The target is a DNA-binding protein from Gammaproteobacteria.

Target sequence: MSVSESISGKYGPLLSLQELAEILHRSPDGLRIALRGEQAYAKKLNSTKVKIGRRIYFSTPAIARLISDEFLGGVVNEAS

Starting nanobody, numbered sequentially along the chain: EVQLVESGGGLVQAGGSLRLSCVASGIINDDNRLAWYRQPPGNERDWVATIVGDYTFYADSVKGRFTVSRDNAKNTLYLQMNSLEPEDTATYYCWDNDRRIWGQGTLVTVSS

Folding the sequences together gives this model.
């Protein structure tokens, strides 16, 4: 089972900020602030955004790719 | 306080159909992500279907058999389930993303 299949089975194909924070073991407020920054990981996460109406979601396949790549590998292994 | 109430579950033979309803006590907006999940007996809750705006999404296991829809005038989310299989047996829950609330669940039992 791929990372994408595992996340999609629990959350579906679109993630809210709250759900993304759960996956990344971050507080939602902390994640929101970090995503406004200029750091490389923030830019990569922002590239996964999908806007529907006035709502922002994060694409589950795109997030799964980032988690599988070494760029965010440490996030999955962090103690929260 | 907004609540979600699922209904429409029951016992049905394999190959049969059911329509589930989820009535919200508050307004449902088009860009709110609404979803159906299910929890088979003794297992974790799994995602089934999502509706947001004009977009619908389905788990591979239900594609072509289930249809999610909503009626905003009635603040109601629907799940039409066709060609039901015994592995569809589960308690079905609706999820409102904006309010981050679950319904109480409605049991669907599909007999072989």
């Amino acid at each position: 089972m791929s990372v994408s299949e595992s996340i999609s089975g629990k959350y579906g194909p679109l993630l809210s900020l709250q759900e993304l924070a759960e996956i990344l073991h971050r507080s939602p407020d902390g994640l929101r602030i970090a995503l406004r920054g200029e750091q490389a990981y923030a830019k990569k996460l922002n590239s996964t955004k999908v806007k529907i109406g006035r709502r922002i979601y994060f694409s589950t396949p795109a997030i799964a790719r980032l988690i599988s790549d070494e760029f965010l590998g440490g996030v999955v292994n962090e103690a929260s | 306080e907004v609540q979600l109430v699922e209904s429409g579950g029951g016992l049905v033979q394999a190959g049969g159909s059911l329509r589930l309803s989820c009535v919200a006590s508050g307004i449902i907006n088009d860009d709110n992500r609404l979803a159906w999940y299910r929890q088979p007996p003794g297992n974790e809750r799994d995602w089934v279907a999502t509706i947001v705006g004009d977009y619908t999404f389905y788990a591979d296991s239900v594609k072509g058999r289930f249809t999610v829809s909503r009626d905003n005038a009635k603040n109601t989310l629907y799940l039409q389930m066709n060609s039901l299989e015994p592995e569809d047996t589960a308690t079905y829950y609706c999820w409102d993303n904006d309010r981050r609330i679950w319904g109480q669940g409605t049991l669907v039992t599909v007999s072989s």

All structures and binding outcomes below are computed, and none has been measured.

## Trial 1: V52D/D98A

In the starting binder, V52 of CDR2 rests against target I52 and Y57, and D98 of CDR3 forms a salt bridge with target R55. The predicted interface for V52D/D98A is far worse than that of this parent, which is kept. The variant cannot be placed reliably on the target. A charge in a hydrophobic contact and the loss of an ion pair are both plausible causes, and the trial does not separate them.

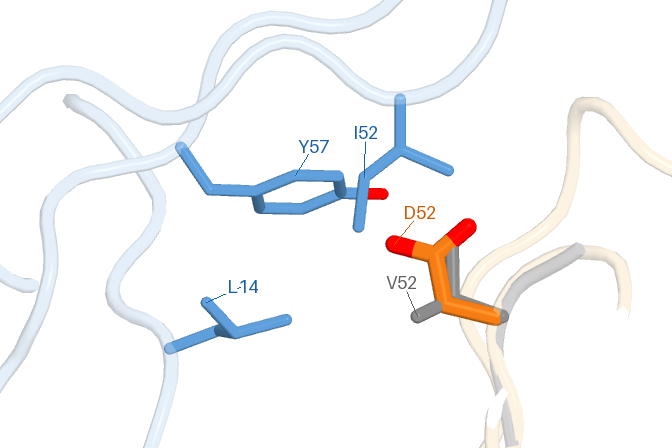
V52D overlaid on the parent's pose near target L14, I52 and Y57, with the old side chain gray, the new one orange and target residues blue. The close-ups each come from a single predicted structure, whose polar contacts are dashed; the text counts only contacts that most of the models share.

## Trial 2: R100F

Binder R100, in CDR3, lies against target Q18. R100F is predicted to weaken binding greatly and is dropped. No dependable binding geometry emerges, so the new contacts are unknown. A rigid aromatic ring may suit this polar helix surface less well than a flexible, charged side chain.

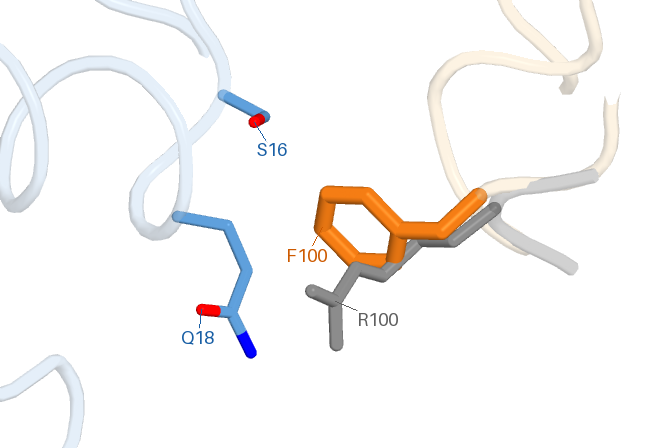
R100F overlaid on the parent's pose beside target S16 and Q18.

## Trial 3: F57P

Binder F57, in CDR2, covers P13 and L14 in a target loop. With F57P, the modelled binder appears to bind about as tightly, and the parent stays. Proline reaches only P13, but binder Y55 picks up L14 and binder N97 gains a hydrogen bond to target E19. Binder D31 shifts toward target R54, losing its contacts with R55 and Y57. These gains and losses may roughly cancel.

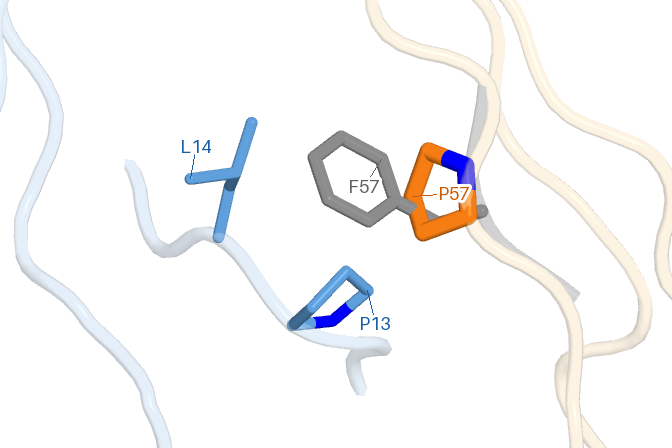
F57P next to target P13 and L14.

## Trial 4: G53E/N97D

Binder G53, in CDR2, only grazes target I52, while N97, in CDR3, makes marginal contact with target S16, E19 and Y57. The G53E/N97D variant wins on predicted affinity and becomes the parent. E53 now lies against target I52, giving a side-chain contact that glycine cannot offer. However, D97 brings a negative charge close to target E19, and binder Y37 loses its hydrogen bond to the backbone of target Y11. The contacts do not clearly explain the gain, and neither mutation can be credited alone.

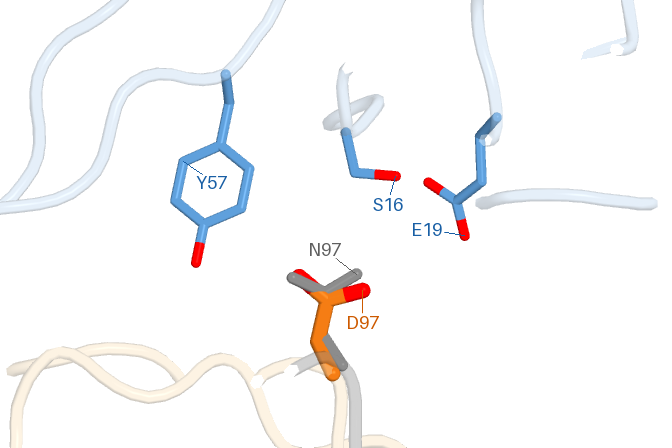
N97D among target S16, E19 and Y57.

## Trial 5: D31S/E53D

Binder D31, in CDR1, hydrogen-bonds to the backbone of target R54 and rests on R55, while binder E53 contacts target I52. The computed interface for D31S/E53D is worse than the parent's, and the pair is discarded. S31 has only a hydrogen bond from its backbone to target R55. D53 no longer reaches target I52 and just brushes target G53. Shortening either side chain could account for the loss.

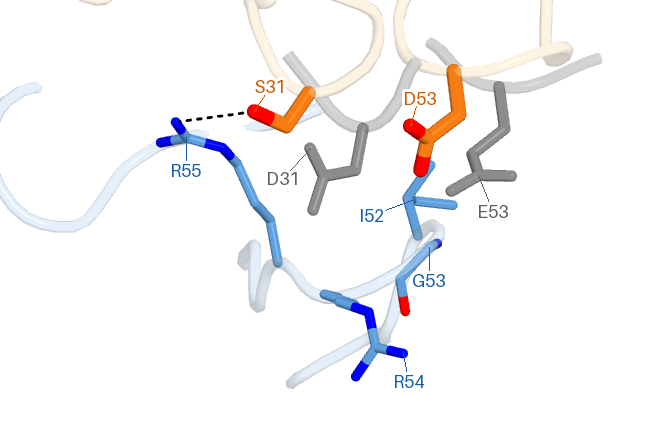
D31S/E53D with target I52, G53, R54 and R55.

## Trial 6: R33M

Binder R33, in CDR1, forms a salt bridge with target E19, hydrogen-bonds to the backbone of L14 and lies against Y57. R33M has essentially no effect on predicted binding and is not adopted. Methionine trades the polar interactions for packing against target L14 and Y57. Elsewhere, binder E53 contacts target G53, and binder R100 gains a salt bridge with target E22. With these compensations, a flexible nonpolar chain seems able to stand in for arginine.

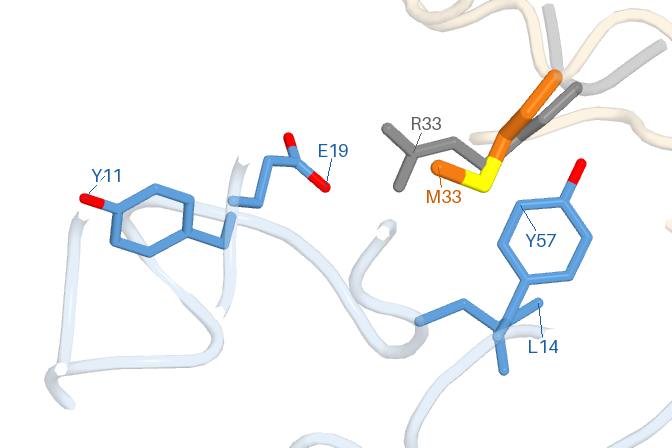
R33M with target Y11, L14, E19 and Y57.

## Trial 7: V52I

In the current parent, binder V52 touches only target I52. With V52I, the binder is expected to hold the target more tightly, and the mutation is carried forward. The new isoleucine contacts both I52 and Y57 of the target, although binder E53 loses its packing against target I52. The extra carbon probably fills this hydrophobic patch more fully while preserving the branched shape of valine.

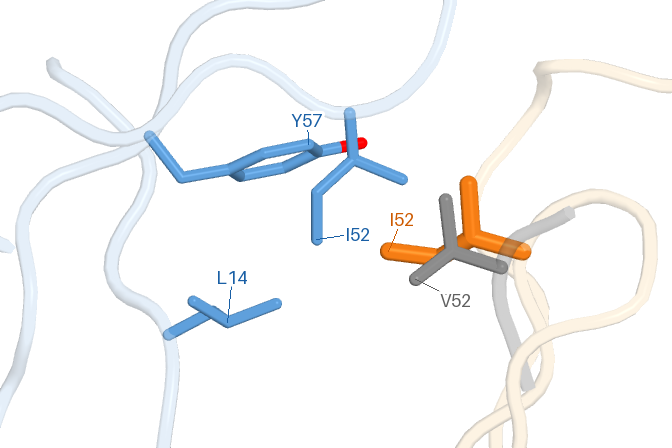
V52I in the binder, facing target L14, I52 and Y57.

## Trial 8: F57P/D98G

Binder F57 sits on target P13 and L14, and binder D98 pairs with target R55. Against the parent, F57P/D98G loses on predicted affinity and is set aside. P57 again touches only P13, with binder Y55 taking up L14. G98 makes no lasting contact, though the backbone of binder D31 gains a hydrogen bond to target R55. Because F57P alone was neutral in an earlier parent, the missing salt bridge is the likelier cause.

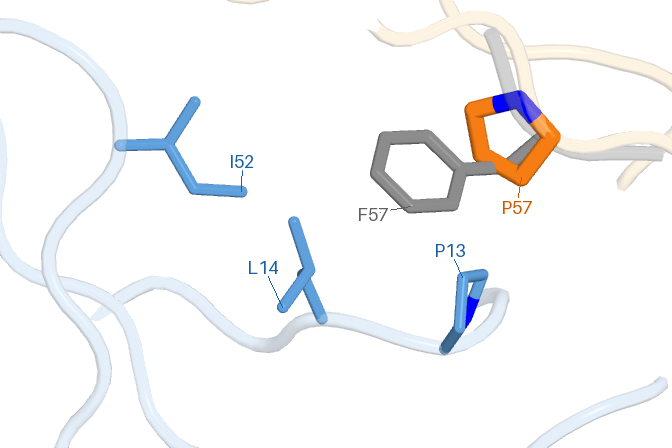
F57P with target P13, L14 and I52.

## Trial 9: R33K

Binder R33 still engages target E19, Y57 and the backbone of L14. The predicted interface for R33K is better than the parent's, so this variant takes over. Lysine retains all three contacts and adds two hydrogen bonds, one to the backbone of target Y11 and one from its own backbone to target Y57. Binder D31 exchanges a salt bridge with target R54 for hydrogen bonds to the R54 backbone and Y57. Binder Y37 also bonds to the backbone of target K10. The compact amino group may fit among the loop's carbonyls better than arginine's broad guanidinium group.

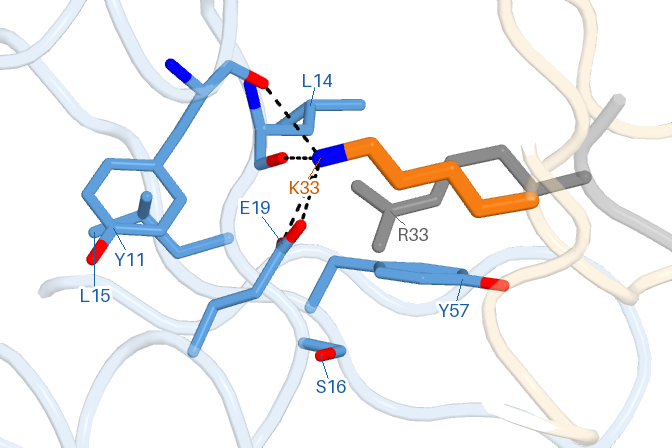
R33K surrounded by target Y11, L14, L15, S16, E19 and Y57.

## Trial 10: K33W

Binder K33 links the backbones of target Y11 and L14 with E19 and Y57. K33W sharply weakens computed binding, and lysine is retained. Tryptophan spreads across target L14, L15, S16 and Y57 but makes none of lysine's polar interactions. Binder D31 and Y37 also lose the hydrogen bonds they gained with K33. Since uncharged methionine matched arginine, lost charge is probably only part of the explanation, and the bulky ring may disturb the neighboring contacts.

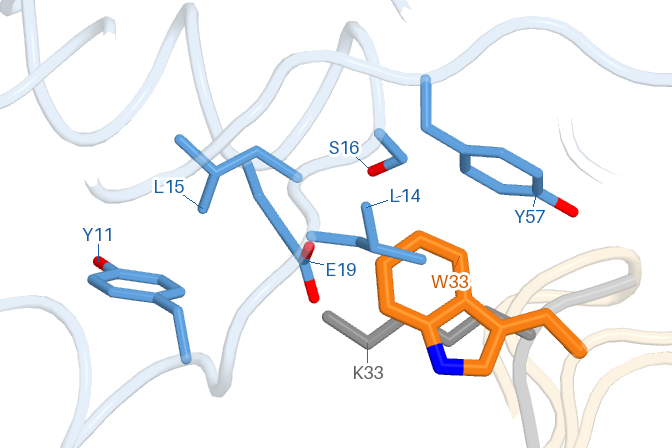
K33W with target Y11, L14, L15, S16, E19 and Y57.

## Trial 11: K33L/Y55L

Binder K33 holds its salt bridge to target E19 and its hydrogen bonds, while Y55, in CDR2, leans on target I52. With K33L/Y55L, the modelled binder appears to bind less tightly, leaving the parent in place. L55 still contacts target I52, whereas L33 offers only nonpolar contact with target L14 and Y57. Binder D31 and Y37 also rearrange their hydrogen bonds. Loss of the lysine network is a plausible cause, but Y55L is not tested alone.

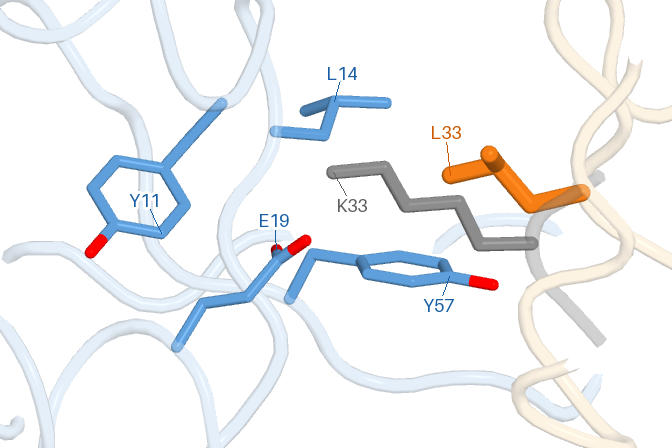
K33L with target Y11, L14, E19 and Y57.

## Trial 12: F57Y

The ring of binder F57 lies over target P13 and L14. The F57Y variant roughly ties with the parent on predicted affinity and is not kept. Tyrosine covers the same two residues, and its hydroxyl finds no hydrogen-bond partner on the target. The shared ring probably supplies the useful contact in both cases.

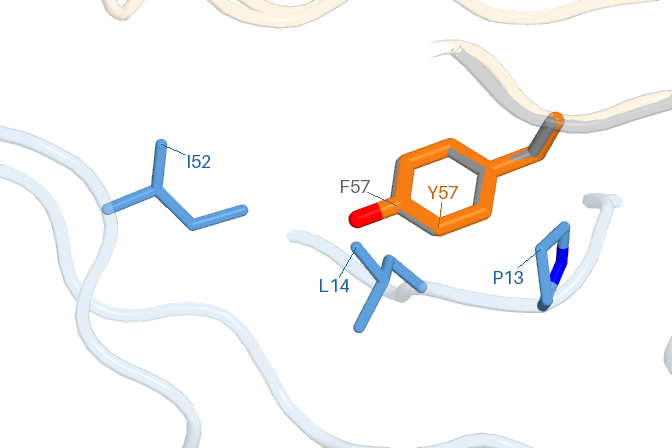
F57Y in the binder, beside target P13, L14 and I52.

## Trial 13: D31A

Binder D31 packs and forms a salt bridge with target R55, and hydrogen-bonds to Y57 and the R54 backbone. The computed interface for D31A is about equal to the parent's, so the parent remains. Alanine keeps the R55 packing and the bond from its backbone to target Y57, while binder K33 loses its own bond to that residue. Binder E53 leaves target I52 and engages R54 through a salt bridge and a hydrogen bond. This nearby acid may make up for the missing aspartate.

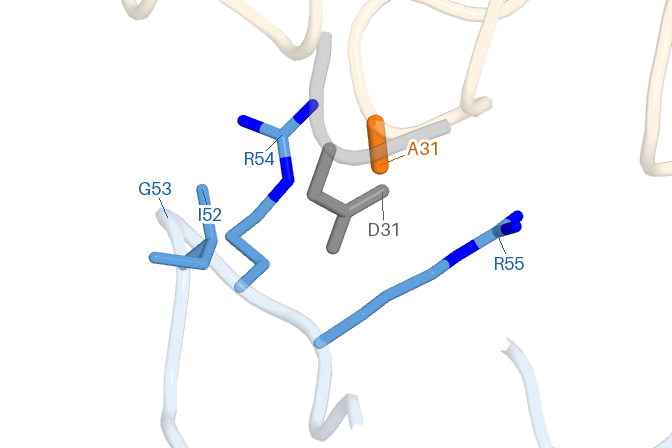
D31A with target I52, G53, R54 and R55.

## Trial 14: D98N/R100G

In CDR3, binder D98 pairs with target R55, while R100 packs and hydrogen-bonds with target Q18 and forms a salt bridge with E22. D98N/R100G is predicted to weaken binding and is not carried forward. N98 scarcely reaches R55, and G100 has no persistent contact. Binder D31 changes its interactions, and K33 loses its bond to the backbone of target Y11. Removing both CDR3 salt bridges probably explains the decline, though their separate contributions are unknown.

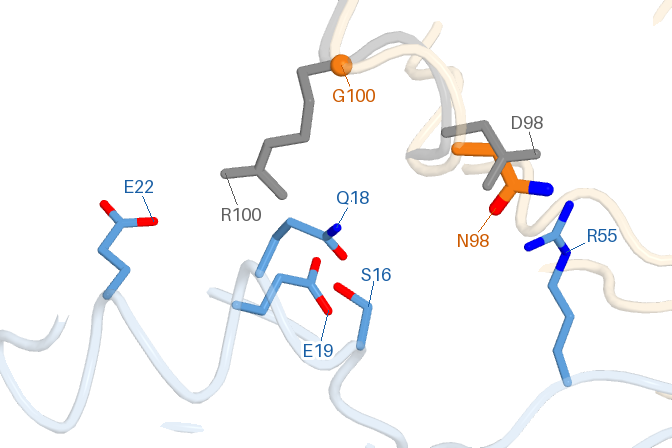
D98N/R100G with target S16, Q18, E19, E22 and R55.

## Trial 15: D97R

Binder D97 hydrogen-bonds to target S16 and sits near the similarly charged E19. With D97R, the binder is expected to bind far less tightly, and aspartate stays. The variant has no trustworthy modelled position on the target. Although arginine could in principle pair with E19, it may be too large here or may repel binder K33, which already occupies that partner.

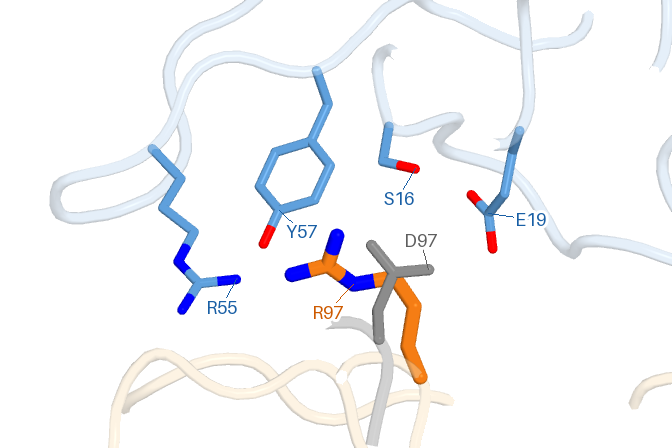
D97R with target S16, E19, R55 and Y57.

## Trial 16: D97E

The parent again has D97, bonded to target S16 and close to E19. The D97E variant about ties on predicted affinity and does not replace it. Glutamate preserves the S16 hydrogen bond and adds packing against S16 and E19, with the like charges still close. The site appears to accept either acid, perhaps because both can bond to the serine.

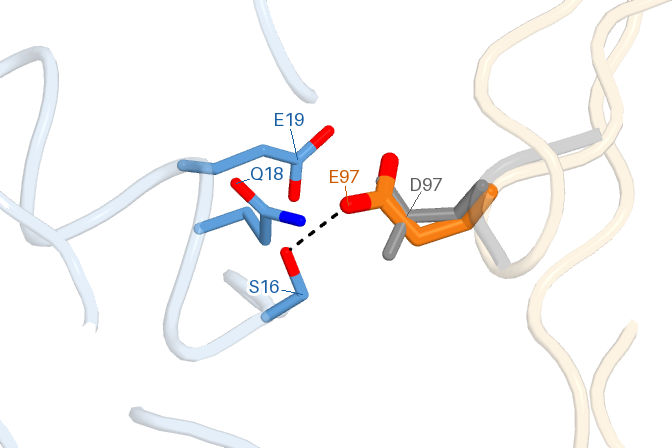
D97E beside target S16, Q18 and E19.

## Final design and target preferences

The best design carries R33K/V52I/G53E/N97D. It is predicted to bind far better than the starting nanobody, and its interface is modelled with confidence.

Final sequence: EVQLVESGGGLVQAGGSLRLSCVASGIINDDNKLAWYRQPPGNERDWVATIIEDYTFYADSVKGRFTVSRDNAKNTLYLQMNSLEPEDTATYYCWDDDRRIWGQGTLVTVSS

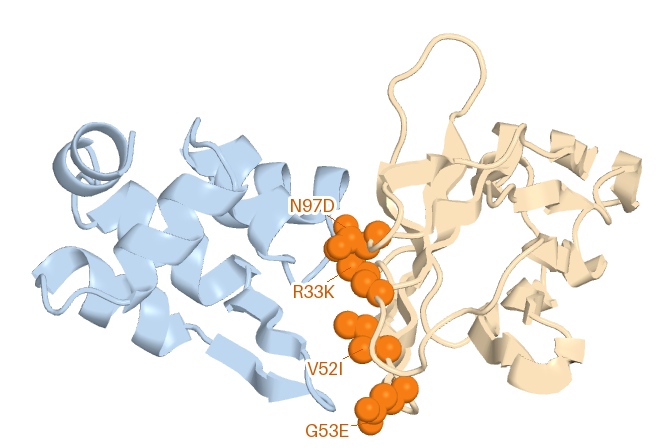
The final complex, with the target pale blue, the binder pale orange and the side chains that differ from the start as orange spheres.

The predictions favor lysine at binder position 33, where it connects target E19 and Y57 with the backbones of Y11 and L14. Arginine and methionine appear to be lesser options, and bulky tryptophan is best avoided. At position 52, they favor isoleucine over valine against target I52 and Y57, with binder Y55 and E53 alongside. Position 57 covers target P13 and L14 equally well with phenylalanine or tyrosine, and proline alone was tolerated in the starting design. Framework residues Y37 and W47 contact the target from G9 to P13 but were never varied.

In CDR3, the predictions favor an acid at 97 beside target S16, despite nearby E19, and strongly disfavor arginine there. They support keeping R100 against target Q18 and E22, where phenylalanine fares very poorly. D98 also seems worth keeping opposite target R55, although every variant lacking it carried a second mutation, as did those shortening E53 or placing a charge at 52. Position 31 is more forgiving and accepts alanine, possibly because E53 can engage target R54 instead.